The target is a nuclear transport factor 2 family protein from Streptomyces, possibly represented here by a single domain.

Target sequence: MSSVDETSAGRLAAAWIDALNRRDLDAALELYAHDAVITSDGIGRLVPGSGGVLRGREALRDYWKAALEQFPDTRFTCTSVYAGHEAVLIHYHNEKGLEIGEFLALRDGLVIQAHGTRRVKPEPLPSRTSQGSETENAGRDRPLRIHR

Starting minibinder sequence: SSEKILSISEEEIESMSYEDAINFLIENGQMSGPPKSDEEFIEALDRIKKPNPEKLMINPTLVRLLLRRTPPEERRETRRNILLDVIRDLRDQ

Predicted structure:
Amino acid sequence: MSSVDETSAGRLAAAWIDALNRRDLDAALELYAHDAVITSDGIGRLVPGSGGVLRGREALRDYWKAALEQFPDTRFTCTSVYAGHEAVLIHYHNEKGLEIGEFLALRDGLVIQAHGTRRVKPEPLPSRTSQGSETENAGRDRPLRIHR
Amino acid sequence: SSEKILSISEEEIESMSYEDAINFLIENGQMSGPPKSDEEFIEALDRIKKPNPEKLMINPTLVRLLLRRTPPEERRETRRNILLDVIRDLRDQ
């Protein structure tokens, strides 16, 4: 399989969002290969020592169950779906407005890698002269656990 | 939450043995003593003071599962990595 068609990408995104919003973890896990690798900031925060990585469907099931119990108000709204070569990106936000790009690499129609990423503000294009920018406070802080 | 936690460098954290990390957490009021089992280790993590719970959201069930899936001969290193991540999170509060 090479490029994912628009209908397949849309169906994958809808299935992913709807399953998690319904807490139907069996339906969500059916989208994944048994040995899929998943990363996110939330994994690292909830599971110190994990390196932000889960391996396999069973680890993902355990993670989703515990995370959704810990944050029961979690709710996802899809805003965009991107399709490419053996890949889909789901852009969505959670109930607090945190925007996530969920990158899904596919093989044989199943997710073999998933990488959750958060939206950040791009740096302005450089025409910066040599003046030092001030210490910017890192706009920190935001609870990021959630979406998975 | 002593000033040592807020000022520790990444190089100092990365160089800690498991025992160094335990002692550091005891010295900074985060642990009362070395845990003697995986369950005592999980209970000690659950008792760590979390001044910003949105940044330190440890899930004890998931940590227990991580350790259970770790081969016994690798568990001390995994416990060390858990503690170093906890110290990093406390530093970054």

All structures and binding outcomes described here are computed predictions, and none comes from a laboratory measurement.

The first step makes the replacement D89→E in helix 6 of the binder. Binding is predicted to improve. D89 has no persistent contact with the target, whereas E89 just reaches target R45, and binder M57 stops packing against that arginine. Glutamate keeps the negative charge but extends it by a methylene, which may bring it within range of the positive side chain. The contact is faint, however, and explains the gain only tentatively. This variant becomes the template, the best design so far and the basis for the next replacement.

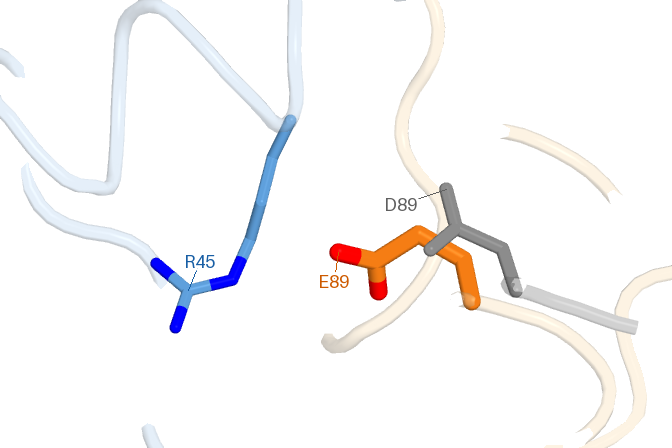
D89→E is shown with target R45, with the old side chain in gray, the new one in orange and the target in blue. These views use one predicted model apiece and draw its polar contacts as dashes; the text follows the consensus of the predictions, so the two can differ.

The next step introduces D85→L, also in helix 6. Binding is expected to fall sharply relative to the template. D85 rests against target P48 and forms a hydrogen bond to the backbone of target G49, while the leucine variant yields no reliable model of the complex. Leucine is similar in shape to aspartate, but its side chain cannot form hydrogen bonds. The likely inference is that this part of the target loop needs a polar partner for its backbone. D85 is retained.

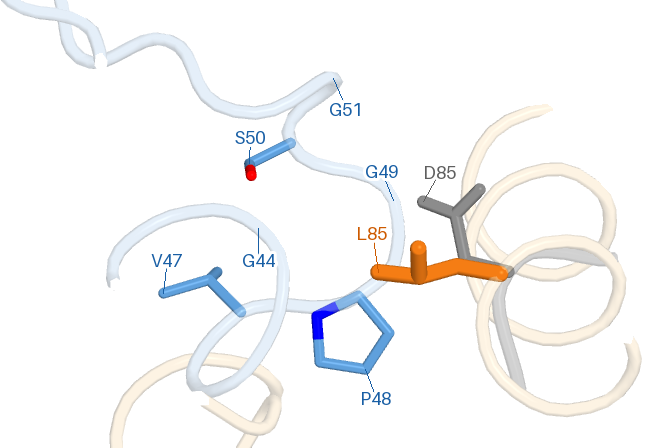
D85→L is shown with the variant laid onto the template's pose, beside target G44 and the stretch from V47 to G51.

In helix 5, the predicted effect of L62→V is a large reduction in binding. Binder L62 lies between the target loop and an adjoining target helix, packing against L46, V47, D62, Y63 and A66. With valine, the binder cannot be placed on the target with confidence. Valine is hydrophobic too, but it is shorter and branches at the β-carbon, so it probably cannot fill this largely nonpolar recess as leucine does. The template keeps L62.

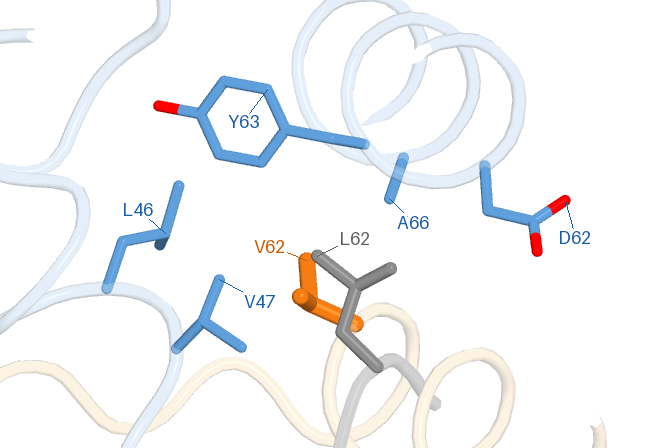
L62→V is shown with target L46, V47, D62, Y63 and A66.

With K55→N + L66→F + N81→L, predicted binding holds about steady. In a binder loop, N55 gives up the slight contact that K55 makes with target R45. In helix 5, F66 preserves the packing of L66 on target V47 and G49, and its larger ring also reaches target S50. In helix 6, L81 only grazes target G49, as N81 does. Position 66 thus appears to have room for an aromatic side chain, although gains and losses among these replacements could cancel. None is carried forward.

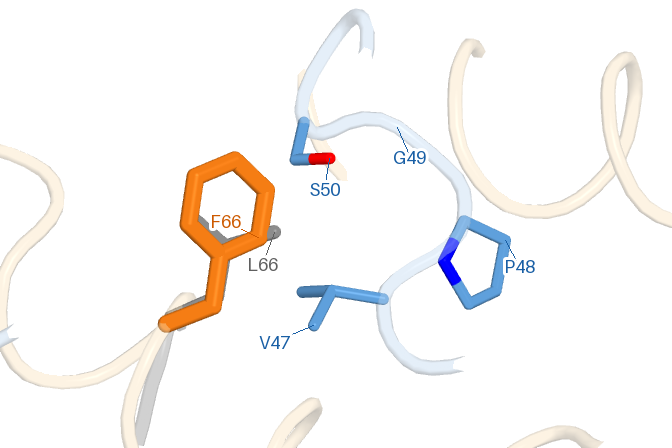
L66→F is shown with target V47, P48, G49 and S50.

The N52→S variant is expected to bind about as well as the template. Position 52 lies in a binder loop, and neither asparagine nor serine makes a lasting contact with the target. Exchanging one small polar side chain for another outside the contact surface plausibly leaves the interface undisturbed. The template is unchanged.

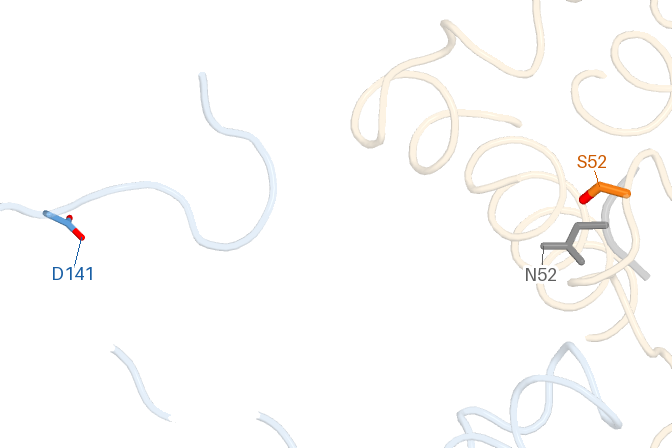
N52→S is shown with target D141.

Nearby in the same loop, E54→Y does essentially nothing to predicted binding. E54 brushes target K96, and Y54 brushes both K96 and target R45. A carboxylate can attract these positive side chains and an aromatic ring can lie against them, but neither residue engages closely. The position appears too peripheral for this difference to matter, and E54 stays.

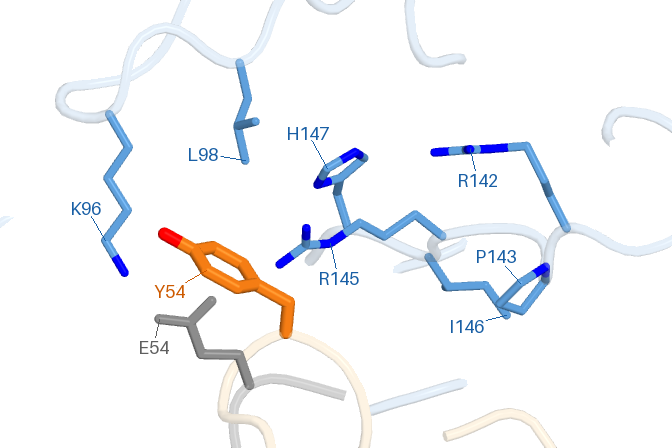
E54→Y is shown with target residues including K96, L98, R142, P143 and R145.

Back in helix 5, binding with R69→K is predicted to hold. R69 forms a salt bridge with target D62 and packs against target A59. K69 keeps the salt bridge but loses the packing. This suggests that the charge pair is the useful feature, and that either long basic side chain can supply it. As lysine brings no clear gain, the template retains arginine.

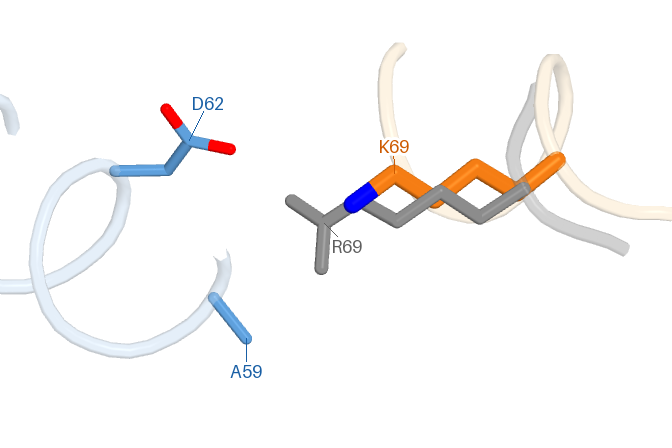
R69→K is shown with target A59 and D62.

After the replacement V63→N in the same helix, binding is expected to drop far below that of the template. Binder V63 packs against target P48, and the asparagine variant has no dependable bound arrangement. V63 is part of a mostly hydrophobic group around this proline, along with binder I58, I82 and V86. An amide placed there would probably lose contact with water and find little hydrogen bonding in return, since the proline offers a nonpolar ring and no backbone NH. V63 is kept.

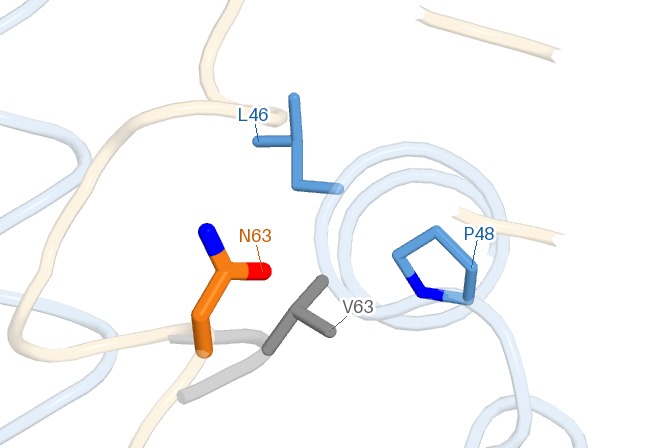
V63→N is shown with target L46 and P48.

The modelled effect of I58→F, in the binder loop preceding helix 5, is to improve binding. Both isoleucine and phenylalanine pack against target P48. The neighbouring binder N59 loses its packing on target L46 but keeps its hydrogen bonds. Since no new partner appears, the contacts alone do not account for the gain. Aromatic rings often stack well against proline, so F58 may simply cover the same surface better. It joins E89 in the template.

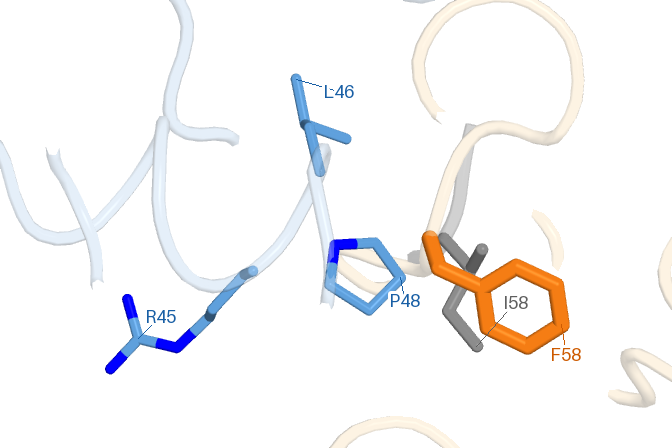
I58→F is shown with target R45, L46 and P48.

With F58→E + V63→F + L65→Y, predicted binding worsens greatly. In the template, F58 and V63 both contact target P48, and L65 in helix 5 lies against target D62. The variant cannot be positioned reliably, so its new contacts are unknown. Glutamate puts a charge into the hydrophobic group around the proline, phenylalanine may crowd that group, and tyrosine adds bulk beside the target helix. Any of these could contribute, and the step does not separate them. All three are discarded.

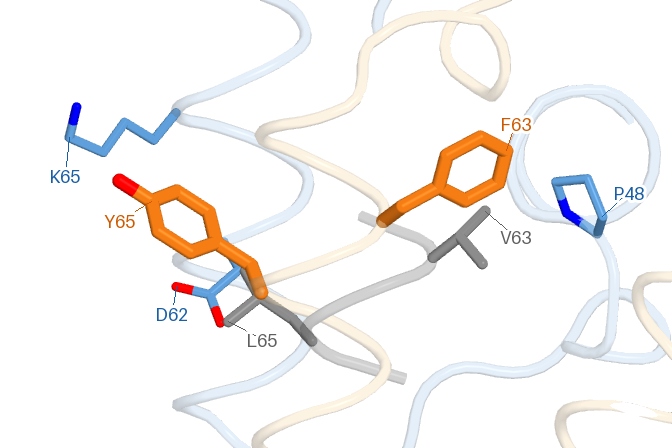
L65→Y and V63→F are shown with target P48, D62 and K65.

For R69→Q, binding is expected to decrease relative to the template. Glutamine makes no sustained contact with the target, so both the salt bridge to target D62 and the packing on target A59 disappear. Binder N59 regains its packing on target L46, but this does not make up the difference. Lysine also loses the A59 contact and is tolerated, which points to the missing positive charge as the cause. R69 remains.

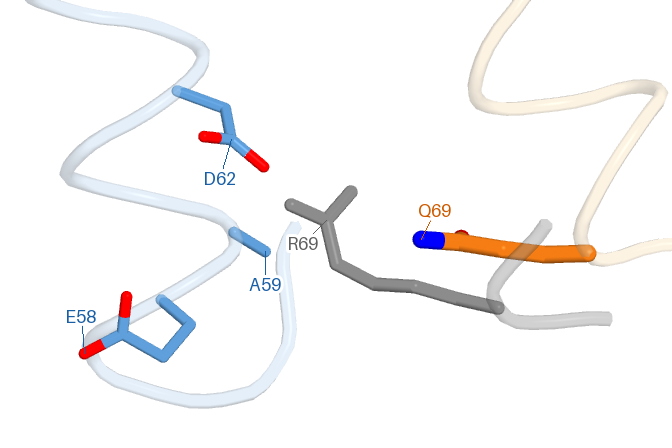
R69→Q is shown with target E58, A59 and D62.

The replacement L65→S is predicted to strengthen binding. Leucine offers only a hydrocarbon surface to the acidic side chain of target D62. Serine stays in contact with that residue and adds a hydrogen bond to it. A small hydroxyl-bearing side chain appears better suited to this polar spot, where it complements the salt bridge from binder R69, one helical turn away. S65 enters the template.

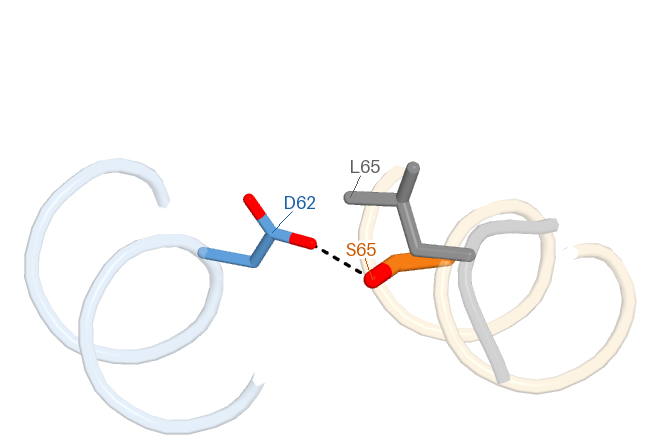
L65→S is shown with target D62.

With L62→I + I82→V + D92→K, predicted binding worsens markedly. I62 keeps the contacts with target L46, V47, D62 and A66 but no longer meets target Y63. In helix 6, V82 still packs on target P48, and position 92 stays clear of the target with either charge.

The interface also shifts elsewhere. Binder N59 loses its hydrogen bond to target Q70, binder S65 its packing on target D62, and binder L66 its packing on target V47, while binder L56 gains contacts with target G42 and A67. This pattern suggests that the binder sits differently, but the step cannot assign the loss to one replacement. The template is unchanged.

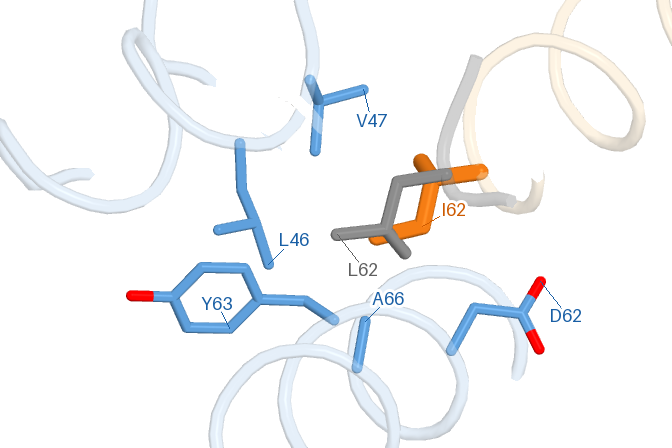
L62→I is shown with target L46, V47, D62, Y63 and A66.

The P51→G + M57→L + N81→R variant is expected to bind better than the template. Position 51, in helix 4, is away from the target as either proline or glycine. Loop residue M57 is again packed against target R45 in the current template, and L57 keeps this contact while adding a hydrogen bond from its backbone to target Q70. In helix 6, R81 forms a hydrogen bond to the backbone of target G49, which N81 only skims.

Arginine has the reach and the donor groups for such a bond, whereas the leucine tried earlier at position 81 has no side-chain donor. The added hydrogen bonds are a plausible source of the gain, although no replacement is tested alone. All three are carried forward.

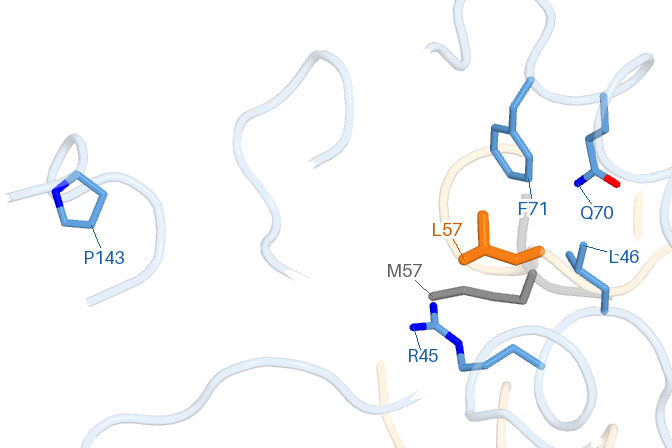
M57→L is shown with target R45, L46, Q70, F71 and P143.

On its own, L62→I causes a large predicted loss of binding. Here isoleucine contacts target V47, Y63 and A66 but loses target L46 and D62. This replacement is therefore sufficient for a loss like that of the earlier combination containing it, though the effects of I82→V and D92→K remain unknown. Isoleucine has the same volume as leucine but, like valine, branches at the β-carbon. Both results suggest that the recess selects for shape as well as hydrophobicity, and β-branching may also suit the binder helix less well. L62 is retained.

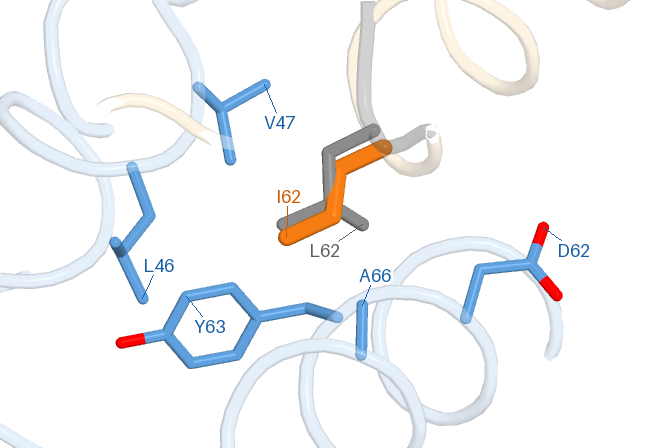
L62→I alone is shown with target L46, V47, D62, Y63 and A66.

The best design overall carries P51→G + M57→L + I58→F + L65→S + N81→R + D89→E. It is predicted to bind far better than the starting design, and its interface is modelled with confidence.

Best design sequence: SSEKILSISEEEIESMSYEDAINFLIENGQMSGPPKSDEEFIEALDRIKKGNPEKLLFNPTLVRSLLRRTPPEERRETRRRILLDVIRELRDQ

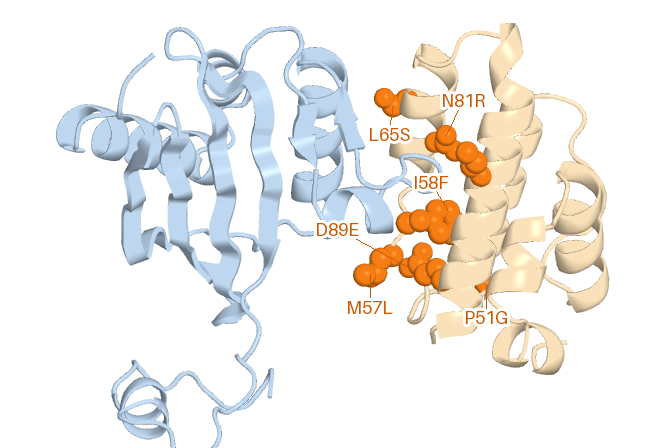
The whole final complex is shown with the target in pale blue, the binder in pale orange and the side chains that differ from the start as orange spheres.

The predictions favor a binder that grips the target's L46–G49 loop together with the adjoining helix. Leucine is preferred at binder position 62, in the recess between them. Target P48 calls for a mostly nonpolar surround, supplied by binder F58, V63, I82 and V86, with a ring favored at 58. Binder L66 covers target V47 and G49, and phenylalanine appears to be tolerated there.

Around this core, the predictions favor matched polar groups. Binder D85 and R81 form hydrogen bonds to the backbone of target G49, and target D62 is best met by a hydroxyl at binder position 65 and a positive charge at 69. Binder N59 pairs backbone to backbone with target L46 and, along with the L57 backbone, bonds to target Q70. Glutamate is preferred to aspartate at binder position 89, near target R45, while positions 52 and 54 show little preference among the residues tried. The binder replacements to avoid, on these predictions, are a β-branched residue at 62, a polar amide at 63, a purely hydrophobic side chain at 85 and loss of the positive charge at 69.